Mutating a minibinder against the UPF0235 protein sce8156

The target was the UPF0235 protein sce8156 from Polyangiaceae, and the starting design was a helical minibinder of 73 residues. All structures and effects on binding described here were computed, and none was measured in an experiment.

Target sequence: MAARRATSPRVAGTTREPQIRYDAAGQMSKPEESGAVGEWSRLAITERAEGVRISVQVRPKSSRSAIVGVREGALDVSLTAPPVEGAANAELVKLLSRALDVRKSDVQIALGASGRSKVVAVRGLKEAEARKRLAGAKR

Starting design: SSEERKRELRARADRLFEEIKELKKRGSEEARRRVDDIYASMRRLMEENPLDEDLLEQMKEMYNAMRSILRSQ

Computed backbone of the complex, before any changes:
């Protein structure tokens, strides 16, 4: 009965690799939505002569101040401050200046100061370095 | 007038979205996935912020990034 189900054709192509066989070379075989290259390449960053602009989506009134990951093309950020412009924006600037290893004065809210969807300008960085530092700061 | 300017800005924004939709038709699956996320971010920005020259300039930069992704293989 069951023997005909497990016939050789099914076994011949047996790739029992549903789990990530992840090595230091960055090869991935199970792309379920880890913090892989694909996630961070989807973050909307644009480059200007003086630095970069990063799309950010904030979650206010959270239990922690953290970079969560990337969501729908934006840096997904949780903040503890309430959703009032000055408090959340100041916390965001502080968080990003630390994550990007730049001064607070190098970080500015370029668009969306009163909303949750923002563009943050960061001086003195190139796109590739910004992606690398943000990926390393994910919690 | 102010109303004419708002209509002009909206038409320019709509054109950016339409052009990306056309370019995506020939993009690789991986390129389309990256572009879809940037596209979503751009649309959200337009929906959540006043449409002015600053926002439109940012959207044009995002459009150029998406176009570059779709044209590279």
């Amino acid at each position: 009965m069951a023997a005909r189900r497990a016939t050789s054709p099914r076994v011949a192509g047996t790739t029992r690799e549903p789990q990530i066989r992840y090595d230091a070379a960055g090869q991935m075989s199970k792309p379920e939505e880890s913090g892989a290259v694909g996630e961070w390449s989807r973050l909307a960053i644009t480059e200007r002569a003086e630095g970069v602009r990063i799309s950010v989506q904030v979650r206010p009134k959270s239990s922690r101040s953290a970079i969560v990951g990337v969501r729908e093309g934006a840096l997904d950020v949780s903040l503890t401050a309430p959703p009032v412009e000055g408090a959340a924006n100041a916390e965001l600037v502080k968080l990003l200046s630390r994550a990007l290893d730049v001064r607070k004065s190098d970080v500015q809210i370029a668009l969306g100061a009163s909303g949750r969807s923002k563009v943050v300008a960061v001086r003195g960085l190139k796109e590739a370095e910004a992606r690398k530092r943000l990926a390393g700061a994910k919690r | 007038s102010s109303e004419e300017r708002k209509r002009e800005l909206r038409a320019r924004a709509d054109r950016l979205f339409e052009e990306i939709k056309e370019l995506k038709k020939r993009g690789s699956e991986e390129a389309r996935r990256r572009v879809d996320d940037i596209y979503a971010s751009m649309r959200r920005l337009m929906e959540e912020n006043p449409l002015d020259e600053d926002l439109l300039e940012q959207m044009k930069e995002m459009y150029n990034a998406m176009r570059s992704i779709l044209r590279s293989q």

The binder met the target mainly through helix 2. At one end, binder Arg33, Arg34, Asp37 and Ile38 lay against target Ser41, Arg42 and Ala44. Further along, binder Ser41 and Arg44 reached the target's Glu72–Gly73 loop, and binder Leu45 and Glu48 rested on the target strand around Ser117. Asn49, in the binder's next loop, held the target backbone, while Gln58 and Glu61 of helix 3 covered the strands around target Thr46.

1. Asp37Leu replaced the helix 2 aspartate that lay against target Arg42 and formed a salt bridge with it. The variant was predicted to bind far more weakly than its parent, the best design so far, which here was the starting design. It had no reliable placement on the target. Leucine cannot pair with arginine's positive charge, a plausible cause of the loss.

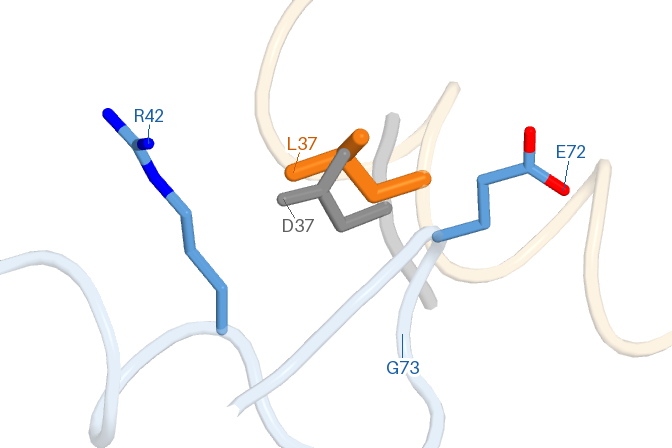
Asp37Leu is shown with the old side chain in gray, the new one in orange, and target Arg42, Glu72 and Gly73 in blue. Dashes in these pictures mark polar contacts in a single prediction; the text goes by what most predictions agree on, which may be fewer bonds.

2. Arg34Tyr changed a helix 2 arginine that hydrogen-bonded to the backbone of target Ser41 and sat near the like charge of target Arg131. The mutation was predicted to impair binding. Tyrosine lay against target Ser41 and Arg42 without that bond, and binder Glu48 gained a hydrogen bond to the backbone of target Arg116. A rigid ring may have suited this spot less well than a flexible chain.

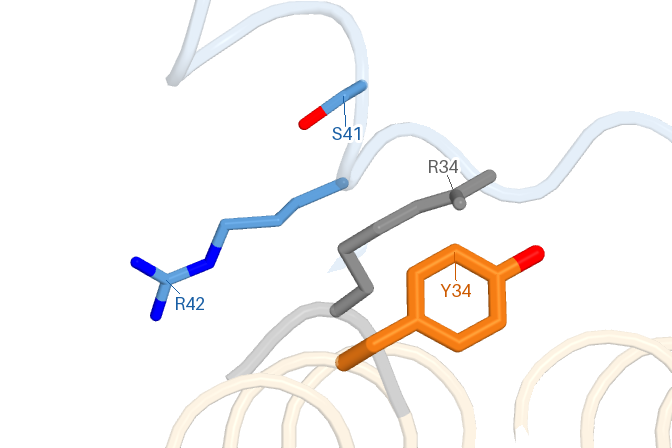
Arg34Tyr is shown beside target Ser41 and Arg42.

3. Arg34Leu exchanged the same arginine, bonded to the backbone of target Ser41, for an aliphatic residue. Predicted binding was about unchanged, and the parent was kept. Leucine touched target Arg42. The backbone bond thus appeared dispensable, perhaps because the new packing and reduced repulsion from target Arg131 made up for it.

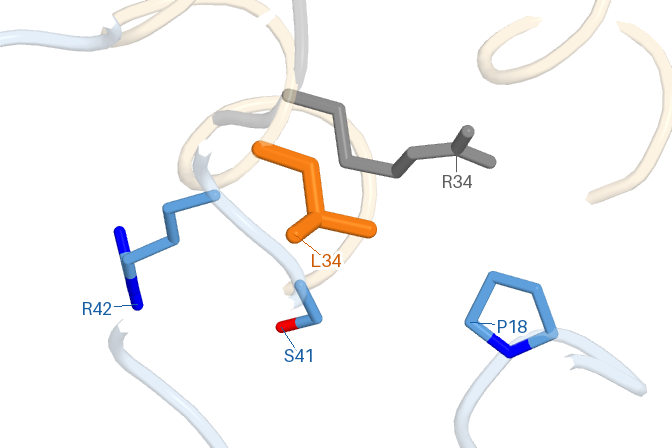
Arg34Leu is shown with target Pro18, Ser41 and Arg42.

4. Arg33Tyr altered a helix 2 arginine that rested against target Arg42 although both were positive. Much weaker binding was predicted, and the variant could not be placed with confidence. Arginines can stack their flat guanidinium groups despite their charge, so an apparently repulsive pair may have been a useful contact.

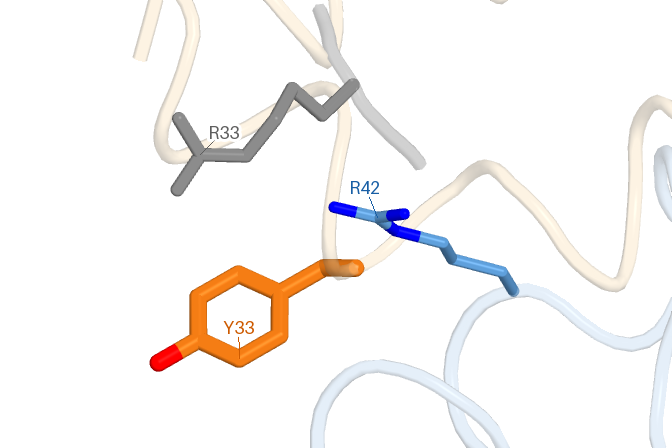
Arg33Tyr is overlaid on the parent's pose beside target Arg42.

5. Asp37Glu lengthened the binder's salt-bridge partner for target Arg42 by one methylene group while keeping its charge. This was predicted to impair binding severely. No dependable arrangement of the complex emerged. Negative charge alone seemed insufficient, possibly because the longer side chain held its carboxylate in a less suitable place.

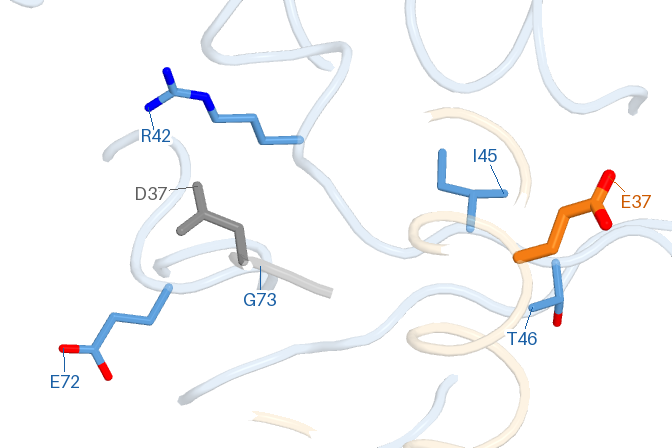
Asp37Glu is overlaid on the parent's pose with target Arg42, Ile45, Thr46, Glu72 and Gly73.

6. Gln58Asn shortened a helix 3 glutamine that hydrogen-bonded to target Thr46 and Arg53 and lay against target Leu111 and Val119. The resulting design was predicted to bind more weakly. Asparagine kept the nonpolar contacts but lost the hydrogen bonds, suggesting that the amide needed glutamine's length to reach its partners.

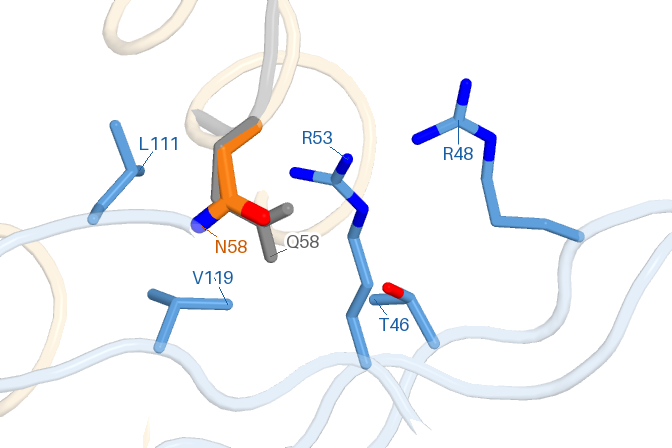
Gln58Asn is shown among target Thr46, Arg48, Arg53, Leu111 and Val119.

7. Asp37Pro put proline into helix 2 in place of the aspartate paired with target Arg42. Binding was predicted to weaken, though less than with leucine or glutamate. Proline still touched target Arg42, and binder Arg44 gained packing against target Glu72. The missing salt bridge probably contributed, but the contacts did not explain why a residue that usually disturbs helices cost less than those others.

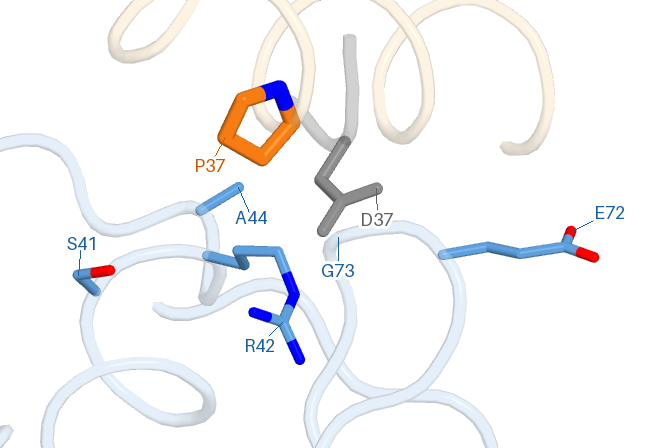
Asp37Pro is shown with target Ser41, Arg42, Ala44, Glu72 and Gly73.

8. Asp37Asn swapped the carboxylate facing target Arg42 for a neutral amide of nearly the same shape. The variant was predicted to bind much more weakly. Asparagine stayed against target Arg42 but made no salt bridge. Read alongside the glutamate result, this suggested that the position depended on charge and length together.

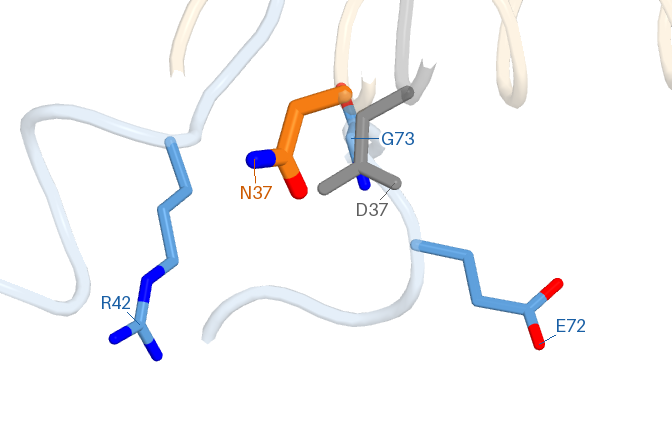
Asp37Asn is shown near target Arg42, Glu72 and Gly73.

9. Asp37Lys reversed the charge of the binder residue salt-bridged to target Arg42. It was predicted to impair binding greatly, and the binder's position became uncertain. Lysine probably turned an attraction into a repulsion, in a patch already crowded with positive charge from binder Arg33 and Arg34.

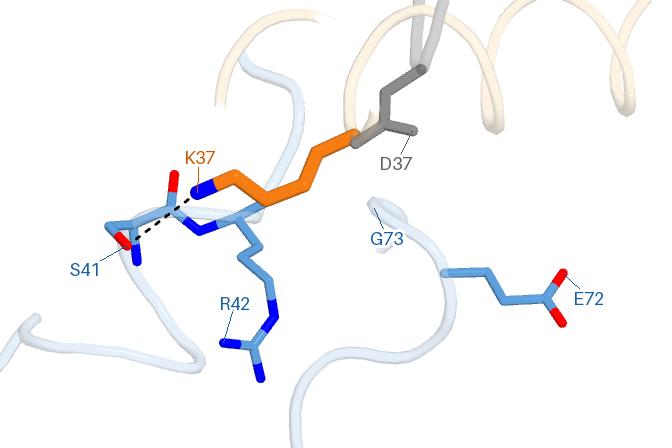
Asp37Lys is shown with target Ser41, Arg42, Glu72 and Gly73.

10. Leu51Asp introduced a charge into the binder loop after helix 2, where the leucine had no consistent contact with the target. The design was predicted to bind far more weakly. No trustworthy complex was obtained, and direct contacts offered no explanation. The leucine may have supported the binder's own fold, helping to keep its helices aligned.

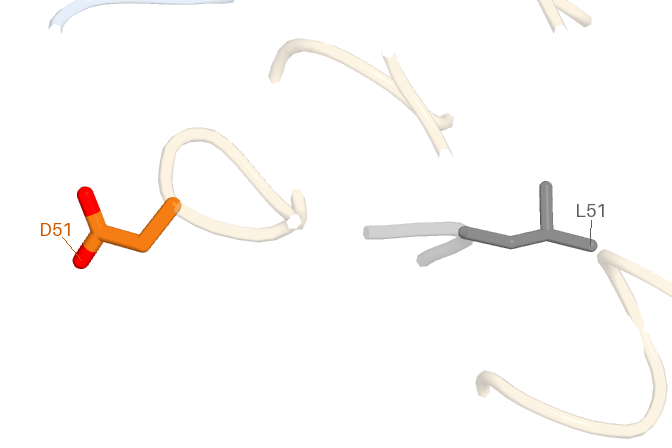
Leu51Asp is overlaid on the parent's pose, with no target residue near enough to be drawn.

11. Arg34Trp placed a large indole ring where the binder's arginine had bonded to the backbone of target Ser41. Weaker binding was predicted. Tryptophan leaned on target Arg42, binder Asp37 lost its packing there, and binder Glu48 gained a hydrogen bond to the backbone of target Arg116. Since leucine was tolerated and tyrosine was not, aromatic bulk beside target Arg42 seemed the likelier problem than loss of the binder's arginine.

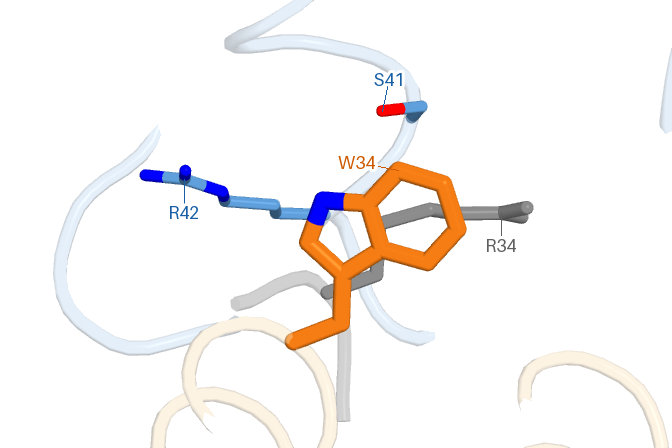
Arg34Trp is shown next to target Ser41 and Arg42.

12. Asn49Leu replaced the binder loop asparagine that hydrogen-bonded to the backbone of target Gly112. The mutation was predicted to impair binding sharply, leaving no well-defined placement. Leucine is similar in size, but its side chain cannot form hydrogen bonds, so the loop may have lost an anchor or changed shape.

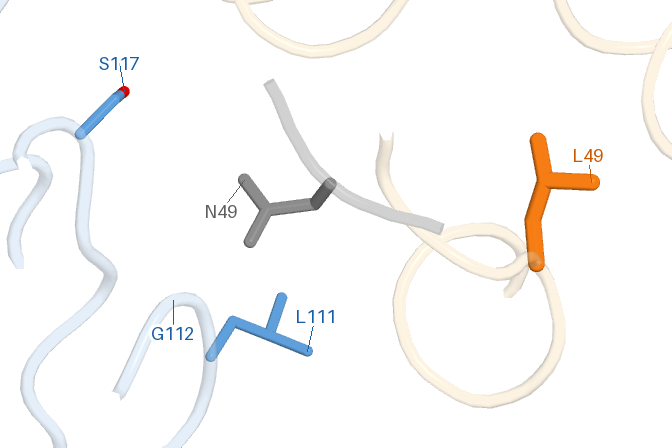
Asn49Leu is overlaid on the parent's pose with target Leu111, Gly112 and Ser117.

13. Gln58Glu made an acid of the binder amide that bonded to target Thr46 and Arg53 and touched target Leu111 and Val119. This variant was predicted to bind far more weakly, and its contacts could not be assigned reliably. Although target arginines lay nearby, glutamate cannot donate a side-chain hydrogen bond, and its charge may have been costly to bury against nonpolar residues.

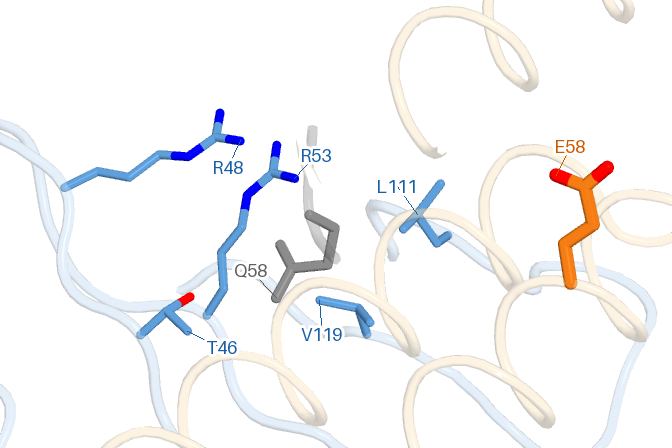
Gln58Glu is overlaid on the parent's pose among target Thr46, Arg48, Arg53, Leu111 and Val119.

14. Asp52Thr removed a negative charge from the binder loop, at a position with no lasting target contact. The variant was predicted to bind more tightly and became the parent. Threonine made no steady contact either, but binder Glu48 gained a hydrogen bond to the backbone of target Arg116. That bond had also appeared with Arg34Tyr and Arg34Trp, so it did not guarantee a gain. An indirect effect on the loop's shape or charge was plausible.

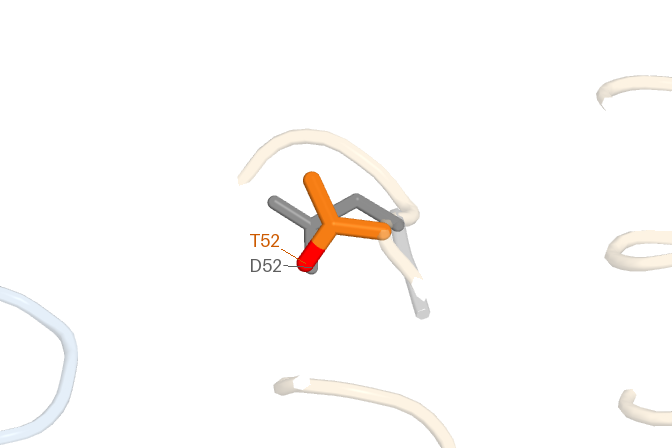
Asp52Thr is shown with no target residue close enough to be drawn.

15. Leu45Trp, made in the parent carrying Thr52, enlarged a helix 2 leucine that sat on target Ser117, Lys118 and Val119. It was predicted to impair binding heavily. Tryptophan touched target Ser55, Ser117 and Val119 but no longer Lys118. Elsewhere, binder Met62 met target Thr46, and binder Arg34 recovered its bond to the backbone of target Ser41. The ring was probably too bulky to seat well on the strand, whatever contacts were added around it.

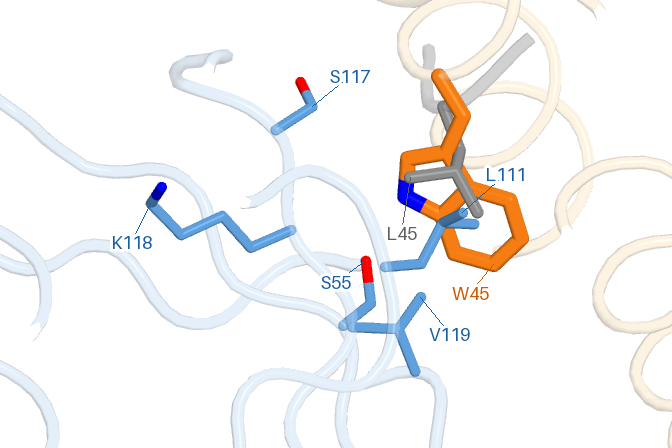
Leu45Trp is shown with target Ser55, Leu111, Ser117, Lys118 and Val119.

16. Ser41Ala removed the hydroxyl from the binder's helix 2 serine, which hydrogen-bonded to target Ser55 and touched target Gly73. The mutation was predicted to improve binding and was carried forward with Asp52Thr. Alanine kept only the contact with target Gly73. Relative to the parent, binder Asp37 gained packing against target Gly73, binder Arg33 against target Arg42, and binder Arg34 bonded to the backbone of target Ser41. Alanine is small and favors helices, so it may have let helix 2 settle more snugly, outweighing the lost hydrogen bond.

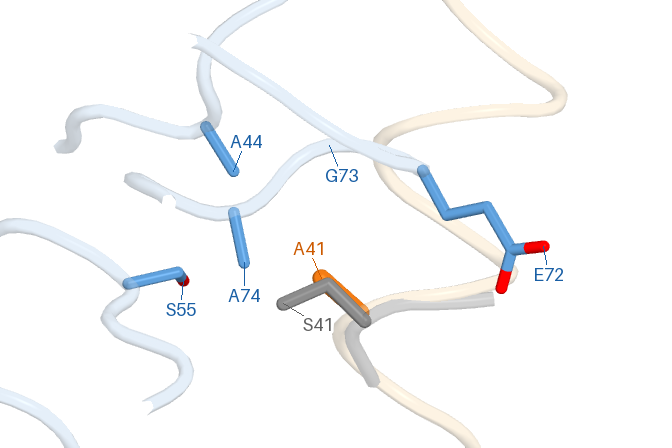
The binder's Ser41Ala is shown with target Ala44, Ser55, Glu72, Gly73 and Ala74.

17. Gln58Phe put an aromatic ring in place of the binder glutamine, which in this parent bonded to target Arg53 and touched target Leu111 and Val119. The variant was predicted to bind more weakly and was set aside. Phenylalanine lay against target Thr46, Arg53 and Val119, and binder Asn49 gained a bond to the backbone of target Ser117. However, binder Asp37 and Glu61 lost their packing against target Gly73 and Arg48, respectively, and binder Glu48 lost its bond to target Arg116. Packing apparently could not replace a well-placed amide.

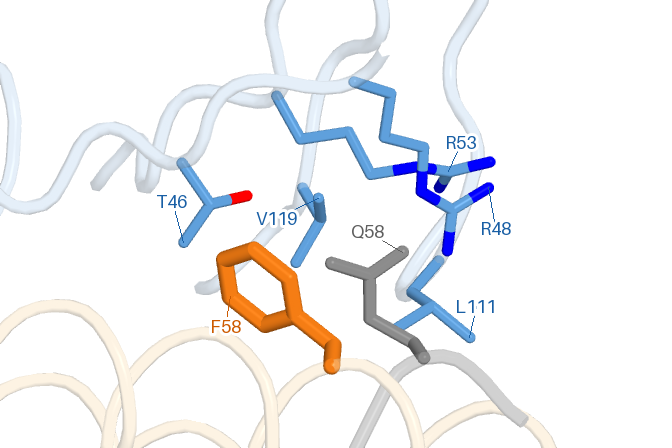
Gln58Phe is shown among target Thr46, Arg48, Arg53, Leu111 and Val119.

The best design overall combined Ser41Ala and Asp52Thr. It was predicted to bind far more tightly than the starting design, and its interface was modeled with confidence.

Final design: SSEERKRELRARADRLFEEIKELKKRGSEEARRRVDDIYAAMRRLMEENPLTEDLLEQMKEMYNAMRSILRSQ

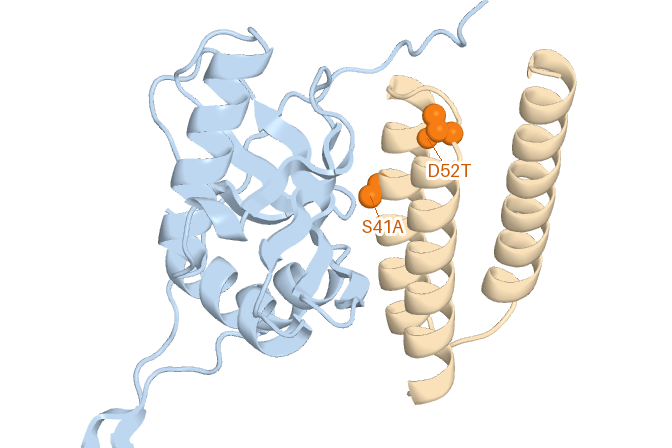
The whole final complex is shown with the target in pale blue, the binder in pale orange, and the side chains changed by Ser41Ala and Asp52Thr as orange spheres.

For this target, the predictions favored a helix that met target Arg42 with a short acid, binder Asp37, flanked by binder Arg33. They favored a small alanine at binder position 41 against target Gly73, and a medium-sized leucine at position 45 on target Ser117 to Val119. Neutral amides were preferred at binder Asn49, for the backbone of target Gly112, and at binder Gln58, long enough to reach target Arg53. Binder Arg44 and Glu61 formed salt bridges with target Glu72 and Arg48, and binder Glu48 bonded to target Arg116 and Ser117, although these binder positions were never varied. In the binder loop, Leu51 and Thr52 were favored despite having no steady target contact.

The predictions argued against every tested replacement of binder Asp37 and Gln58, even the conservative ones, and against the aromatic residues tried at binder positions 33, 34 and 45. They also disfavored leucine at binder position 49 and aspartate at 51, while position 34 accepted leucine about as well as arginine.